The target is a bacterial phospholipase.

Target sequence: MTLNLRLPNREGARPETTRPTPADPHPHTQRSQNAPPALQEQLVARAATLPGVRVADSLVSVPGARAFHLDAALAVGPPGAFQRGTEFAHVHPAYDGSLHLTLPPEVYQKVLSAQWGEPHPISGTMMVFGPRDDDELETVWQILAISYRYAAGQAPVAPRP

Starting minibinder sequence: MEDFKLKIYLRNMLKYFTEDYKELKEKGEDKEAKEYAEVIREARKALKGNKESAEKIEKLING

This is the structural model for those sequences.
């Protein structure tokens, strides 16, 4: 069944992000247009309320990233819904504020088309750019909530208009 | 690392670093280009099933 997901296009220029190198192919950092810290904390706080989510260190990201791990009993989504273990998403440290998260393929393409993110050049994991204001916070939250449902083996739902 | 994820990483490394390698060679940055050529070589071997190369790439990605 086709998902009727409609994202508003992200406004403005594409944020600057790091390039991988052979010596260091792992970091993927948003360098400009970074989310204000207050909005980063609101995302983390909302994610912490999702059933079965534990906020802890990331198994794959840099020190200071806060990751969302799903209770193993609830983590019944496909293998592609997880970055490592039951971690499906994380918020990068405060100087960055972007997220890496997993998405169903159809939603992945919509996020990319609406310019809310870009793939990690090596891993392919979607980076979602940090929200710059309250309206963007709601959009980024909807994307994160879809990632959660994907990890939990639930059907994606269209975000509220 | 799960096999399907390693294959994604390897294909992306080949695509992304080959583009950078070409640019560096055109600029005459031979020392830096050599680092890219080595990772590209290992990624190709790993994609063809070489276990030693796969282990090297996994260590690089996770380290």
């Amino acid at each position: 069944m086709t998902l009727n997901l409609r994202l508003p296009n992200r406004e403005g220029a594409r944020p600057e992000t790091t390039r991988p190198t052979p010596a260091d192919p792992h970091p993927h950092t948003q360098r400009s247009q970074n989310a204000p810290p207050a909005l980063q904390e609101q995302l983390v706080a909302r994610a912490a309320t999702l059933p079965g989510v534990r906020v802890a260190d990331s198994l794959v990201s840099v020190p200071g990233a806060r990751a969302f791990h799903l209770d193993a009993a609830l983590a019944v989504g496909p293998p592609g819904a997880f970055q490592r273990g039951t971690e499906f998403a994380h918020v990068h440290p405060a100087y960055d504020g972007s997220l890496h998260l997993t998405l169903p393929p159809e939603v992945y393409q919509k996020v990319l088309s609406a310019q809310w993110g870009e793939p990690h050049p090596i891993s392919g994991t979607m980076m979602v750019f940090g929200p710059r204001d309250d309206d963007e916070l709601e959009t980024v939250w909807q994307i994160l909530a879809i990632s959660y449902r994907y990890a939990a083996g639930q059907a994606p739902v269209a975000p509220r208009p | 690392m799960e096999d399907f994820k390693l294959k994604i990483y390897l294909r992306n490394m080949l695509k992304y670093f080959t583009e950078d390698y070409k640019e560096l060679k055109e600029k005459g940055e031979d020392k830096e280009a050599k680092e890219y050529a080595e990772v590209i070589r290992e990624a190709r071997k790993a994609l063809k099933g070489n276990k030693e190369s796969a282990e090297k790439i996994e260590k690089l990605i996770n380290g």

All structures and binding outcomes here come from computation, and none has been measured.

The first design makes two swaps in the binder, L60Y and G63Q. L60, on helix 3, packs against the target's P25, while the C-terminal G63 has no steady contact. The design ranks higher and becomes the parent sequence. Y60 packs on the target's P22 and P25 and hydrogen-bonds to the P22 backbone, and Q63 bonds to the A23 backbone. Tyrosine plausibly suits this loop, offering a flat ring to its prolines and a hydroxyl to its backbone, though either swap could supply the gain.

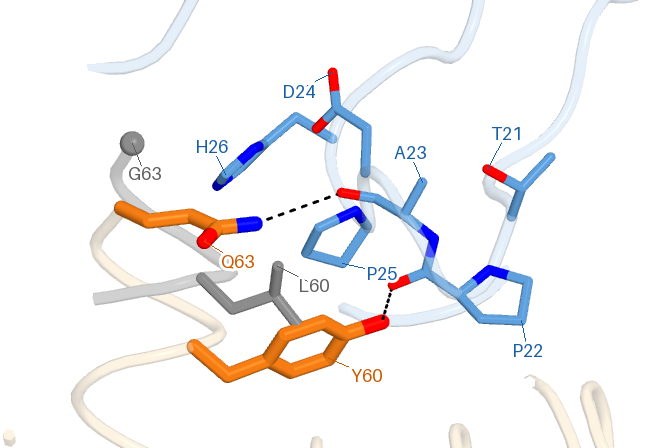
L60Y and G63Q beside target residues T21 to H26, with old side chains gray, new ones orange and the target blue. In every panel, a dashed line is a polar contact in that particular model; the text counts only contacts that most of the models share.

Next come F4V and Q63V. F4, on helix 1, rests on the target's P79 and G80, and Q63 bonds to A23. The result is a large predicted loss. V4 finds no steady partner, and the binder shifts, with V63 bonding backbone to backbone with the target's V60. Y60 loses its bond to P22, while Y9 and F17 leave the target's I122, which may explain the cost.

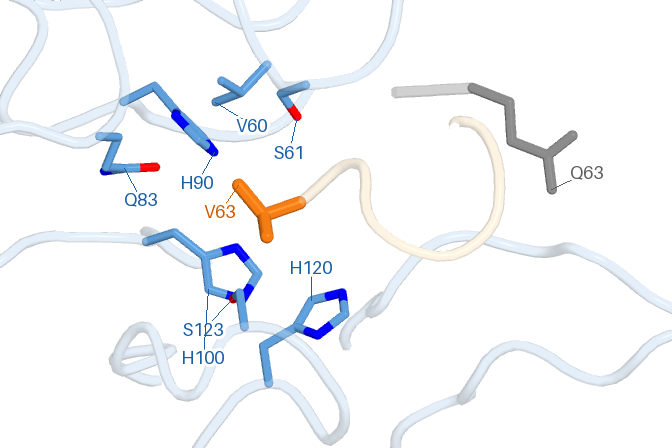
Q63V near the target's V60, S61 and Q83, with the old binder overlaid on the new pose.

K5D changes a helix 1 lysine that hydrogen-bonds to the backbone of the target's F82. This design is predicted to bind far worse, and the model cannot place it reliably. Aspartate is shorter, oppositely charged and unable to donate that bond, any of which could matter.

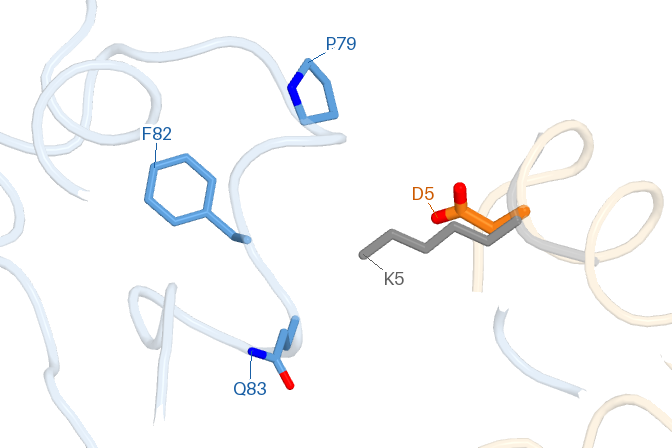
K5D overlaid on the parent pose, near the target's P79, F82 and Q83.

Y9D and N12M both fall on helix 1. Y9 packs on the target's I122 and S123, and N12 lies against I122 while bonding to its backbone. The modelled interface deteriorates sharply. In a shifted pose, D9 makes a backbone bond to I122 and M12 settles on the target's P119, P121 and G124. These contacts apparently do not make up for the missing ring and amide.

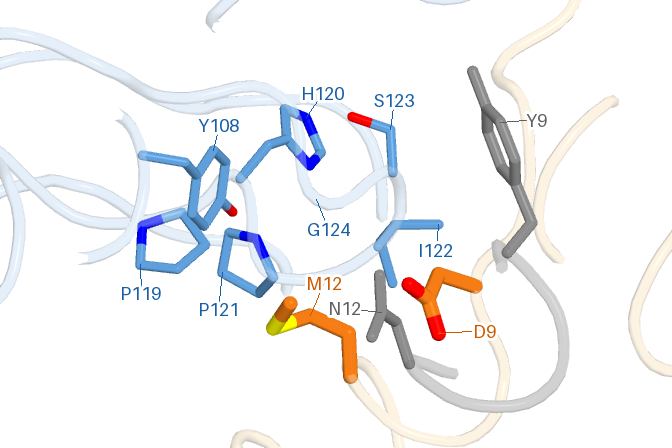
Y9D and N12M beside target residues P119 to G124.

On helix 2, Y36E and V39D replace residues that both pack on the target's P22. The design ranks far lower, with no dependable binding pose. A proline ring offers carboxylates neither a positive charge nor a hydrogen-bond donor, so the pair probably spoils a nonpolar contact.

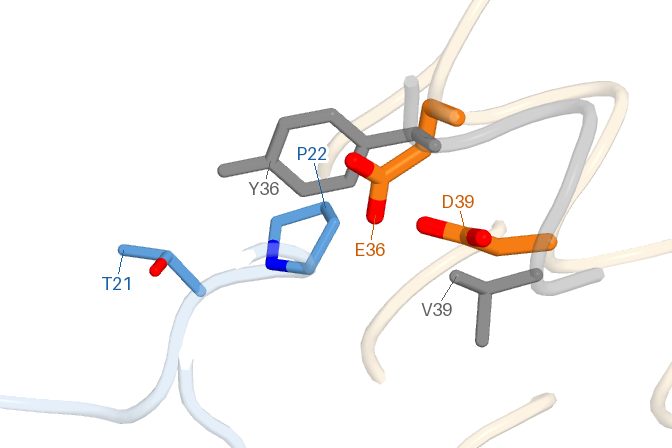
Y36E and V39D overlaid on the parent pose, by the target's T21 and P22.

D3K, on helix 1, and A43V, on helix 2, alter residues with no steady target contact. The swaps are predicted to improve binding, and both join the parent sequence. Neither new residue engages the target, so the effect seems indirect, perhaps through helix packing or charge. Y60 now also reaches the target's D24 and I122, with its hydrogen bond going to the T21 backbone, and Q63 adds a backbone bond to H26. Meanwhile, F4 lets go of the target's P79 and G80, and K5 of F82.

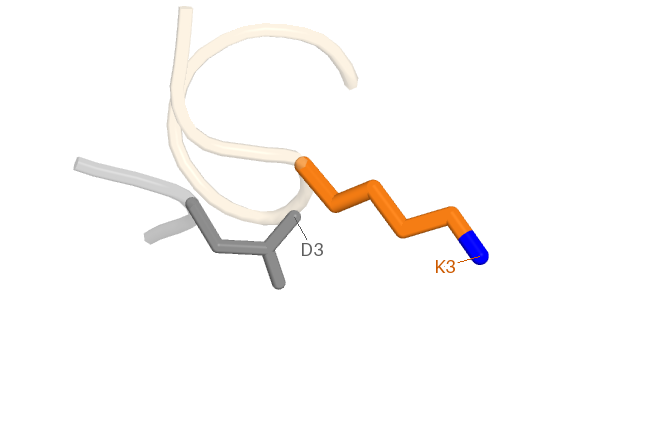
D3K, with no target residue close enough to be drawn.

The following design pairs Y16L with Y60F. Y16, on helix 1, lies against the target's P121, while Y60 bonds to T21 and packs on P22, D24, P25 and I122. A large predicted loss follows, and the pose becomes uncertain. Phenylalanine lacks the bonding hydroxyl and leucine lacks the flat ring, so either swap could be responsible.

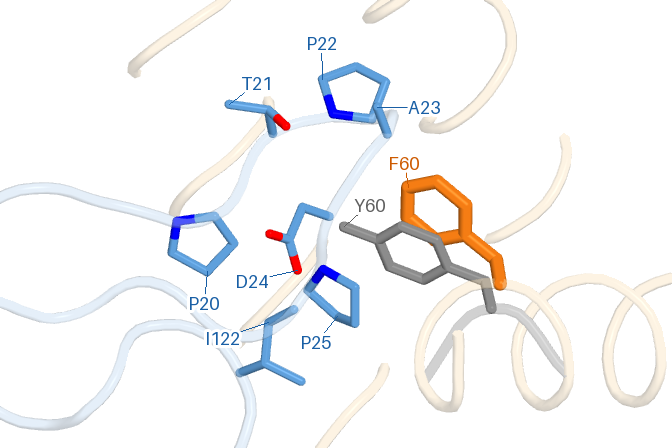
Y60F overlaid on the parent pose, among target residues P20 to P25 and I122.

F17L and D20Y act further along helix 1, where F17 packs on the target's P20 and T21, and D20 forms a salt bridge with its R19. The design ranks much lower. It docks differently, with L17 on the target's I122 and Y20 only grazing P121. Giving up both the ring and the charge pair likely frees the helix from the R19 loop.

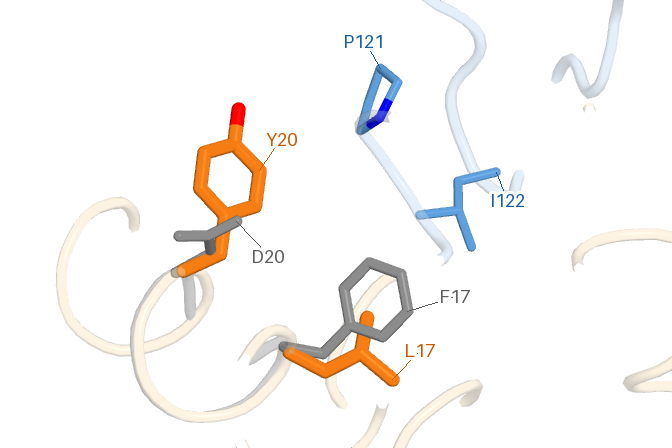
F17L and D20Y near the target's P121 and I122, with the old binder overlaid on the new pose.

Y16M comes together with I61S. Y16 sits on the target's P121, and I61, on helix 3, just brushes P25, H26 and I122. Binding is predicted to be much worse, and no trustworthy pose emerges. Flexible methionine may be a poor substitute for a ring against proline, though serine also removes nonpolar bulk from helix 3.

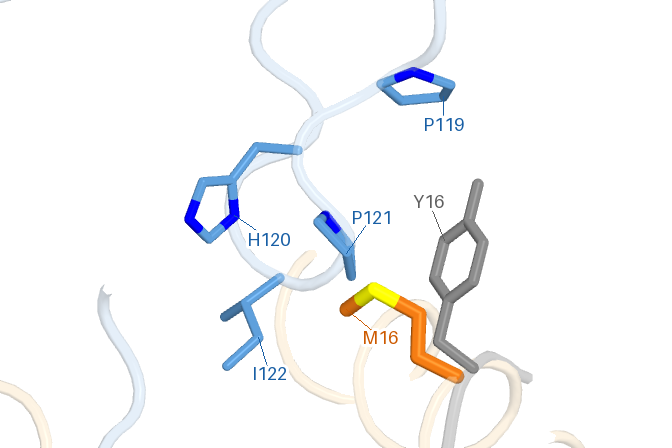
Y16M overlaid on the parent pose, beside target residues P119 to I122.

Another design combines I61T and Q63E. I61 makes the same light contacts, while Q63 packs on the target's P25 and bonds to A23 and H26. The modelled interface deteriorates. The binder shifts, T61 skims the target's H120 and I122, and E63 bonds into a site that includes the target's Q83, H90, H92 and H100. Despite this rich network, Y60 loses its bond to T21, suggesting that the new site draws the binder away from a better fit.

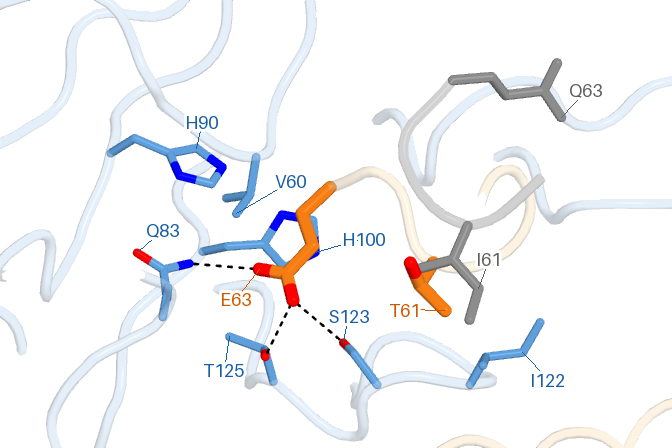
I61T and Q63E near the target's Q83, H90, H100 and I122, with the old binder overlaid on the new pose.

D20E and Y60L change the binder's salt-bridge partner for R19 and the tyrosine lying along the target's T21 to P25. These swaps are predicted to impair binding severely, leaving no credible pose. Glutamate keeps the charge but lengthens its reach, while leucine gives up both ring and hydroxyl. The starting design docks with L60, so that swap alone may not explain the loss.

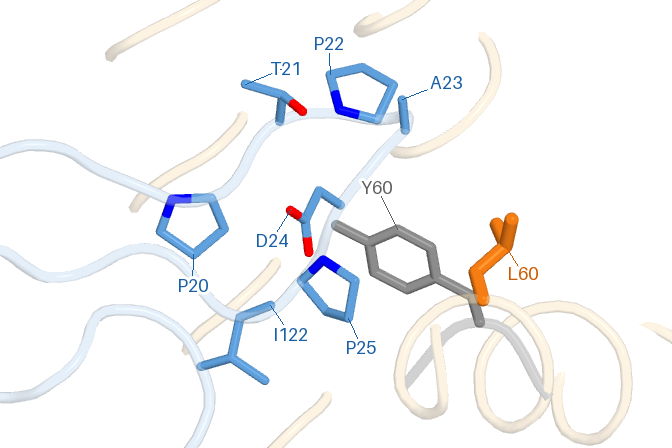
Y60L overlaid on the parent pose, beside target residues P20 to P25 and I122.

Y9D is now paired with Q63E. In the parent sequence, Y9 covers the target's I122 and S123, and Q63 holds A23, P25 and H26. The design ranks lower. D9 hardly reaches the target, E63 again enters the histidine-rich site, and the shift again breaks the bond from Y60 to T21. Seeing this with different partner swaps suggests that the glutamate drives the movement.

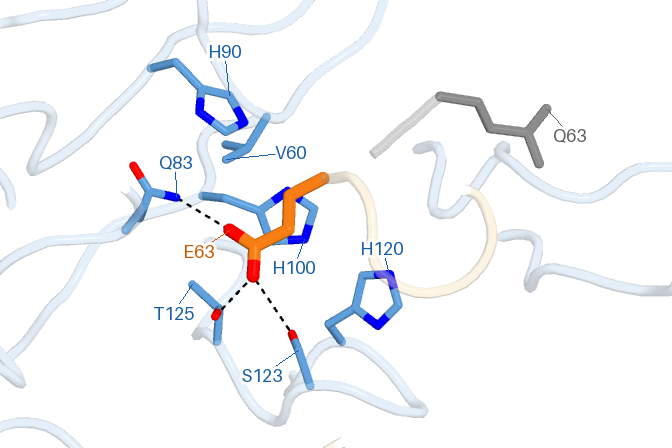
Q63E near the target's Q83, H90 and H100, with the old binder overlaid on the new pose.

D20N and Y36F make small chemical changes to the residues that meet the target's R19 and P22, respectively. The predicted loss is large, and the model finds no convincing placement. Neutral asparagine cannot form the salt bridge, which is a likely cause, but the missing Y36 hydroxyl may also count.

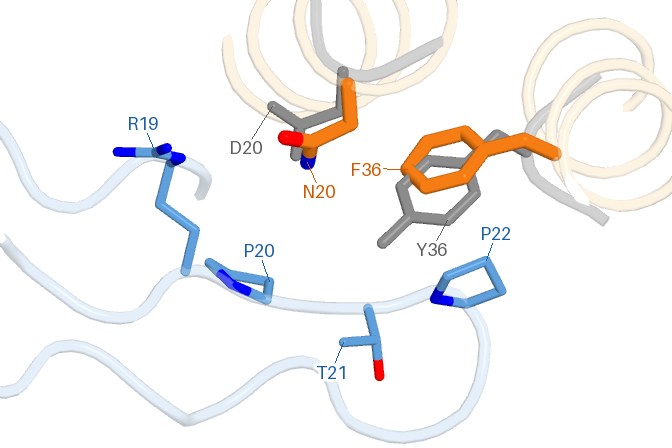
D20N and Y36F overlaid on the parent pose, by target residues R19 to P22.

I8D and Y16E put acids on helix 1, where I8 lightly touches the target's I122 and S123, and Y16 packs on P121. This design is predicted to bind far worse. Its pose is unresolved, probably because charged groups fit poorly against this largely nonpolar stretch.

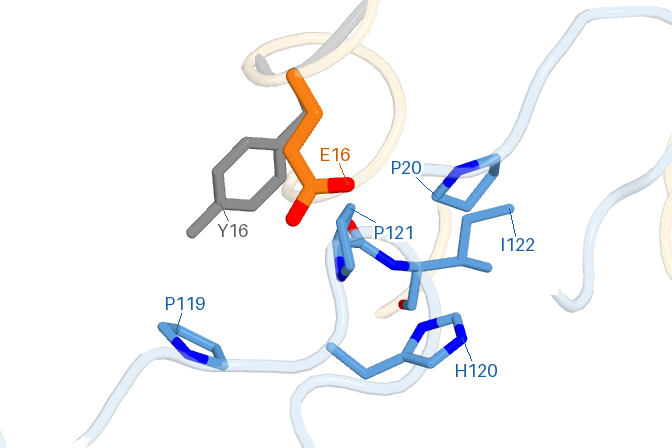
Y16E overlaid on the parent pose, near the target's P20 and P119 to I122.

F17N on its own replaces the ring that lies on the target's P20 and T21. The modelled interface deteriorates badly, with no reliable pose remaining. The loss belongs to this one swap, and suggests that a small polar amide cannot stand in for the broad nonpolar face of phenylalanine.

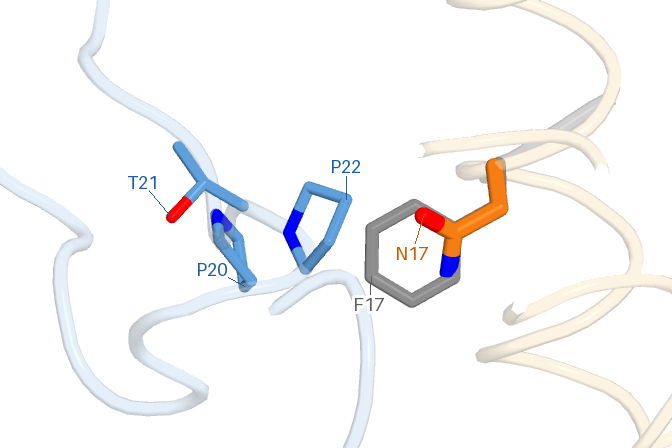
F17N overlaid on the parent pose, beside the target's P20, T21 and P22.

I8L reshapes the side chain that brushes the target's I122 and S123. It brings a predicted gain and is carried into the parent sequence. L8 itself still makes only glancing contact. Elsewhere, Y16 adds the target's P119 and I61 packs on I122, while F17 leaves T21 and Y60 leaves I122. Leucine favors helices more than isoleucine does and may seat helix 1 better, but its own contacts do not explain the gain.

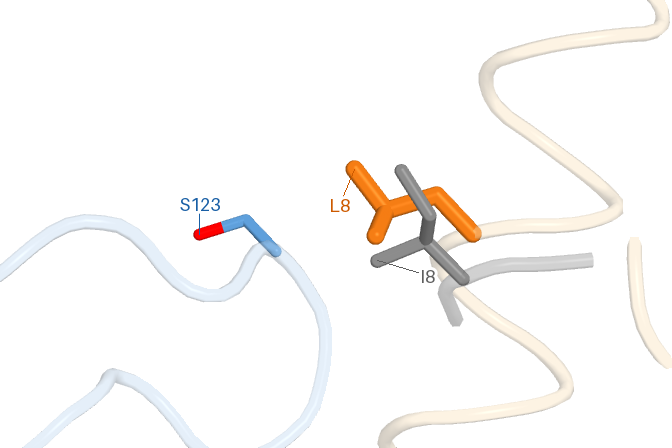
I8L next to the target's S123.

E35K and Q63I change a helix 2 residue that packs on the target's P22 and the terminal residue that holds A23, P25 and H26. The design ranks lower. K35 still packs on P22, and I63 keeps the P25 and H26 contacts but has no bond to A23. That missing bond could account for the drop, as could the charge reversal.

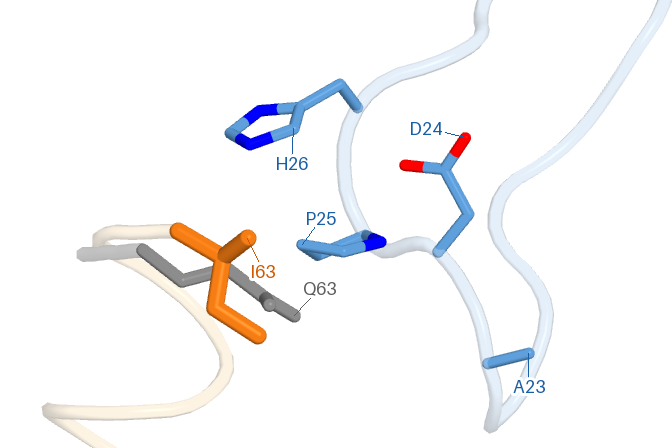
Q63I beside target residues A23 to H26.

Y16V and Y36W exchange the tyrosine on the target's P119 and P121 and the one on its P22. They are predicted to impair binding greatly, and the binder has no well-supported pose. Valine may be too short to span the prolines, and tryptophan too bulky for its place.

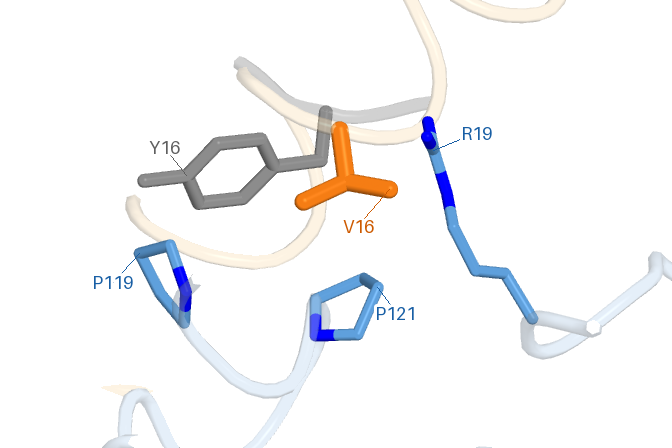
Y16V overlaid on the parent pose, near the target's R19, P119 and P121.

The best design overall carries D3K, I8L, A43V, L60Y and G63Q. It ranks far higher than the start, and its interface is modelled with confidence.

Final sequence: MEKFKLKLYLRNMLKYFTEDYKELKEKGEDKEAKEYAEVIREVRKALKGNKESAEKIEKYINQ

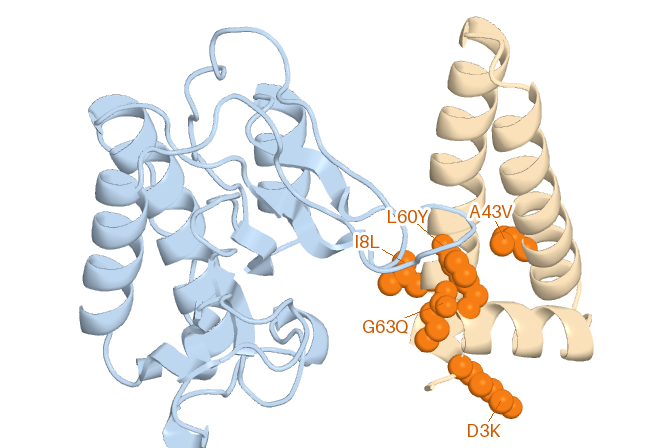
The final complex, with the target pale blue, the binder pale orange and side chains that differ from the start as orange spheres.

The predictions favor a binder that grips two proline-rich stretches of this target, R19 to H26 and P119 to S123, with aromatic and nonpolar side chains and well-placed hydrogen bonds. On the first stretch, they favor the binder's D20 paired with R19, F17 on P20, and E35, Y36 and V39 around P22. The binder's Y60 and Q63 complete that grip, combining packing with bonds to the loop's backbone. On the second, the binder's Y16 covers P119 and P121, while Y9, M13 and I61 surround I122 and the N12 amide bonds to its backbone. Leucine is preferred to isoleucine at binder position 8, and K3 with V43 helps as a pair without steady target contact.

The predictions disfavor acids against the nonpolar patches, aspartate at binder position 5, asparagine at 17, and glutamate at 63, whose extra bonds come with a shifted pose. Every design that replaces the binder's Y16, D20, Y36 or Y60 ranks far lower, even with similar side chains, although those swaps all come in pairs and their individual costs remain uncertain.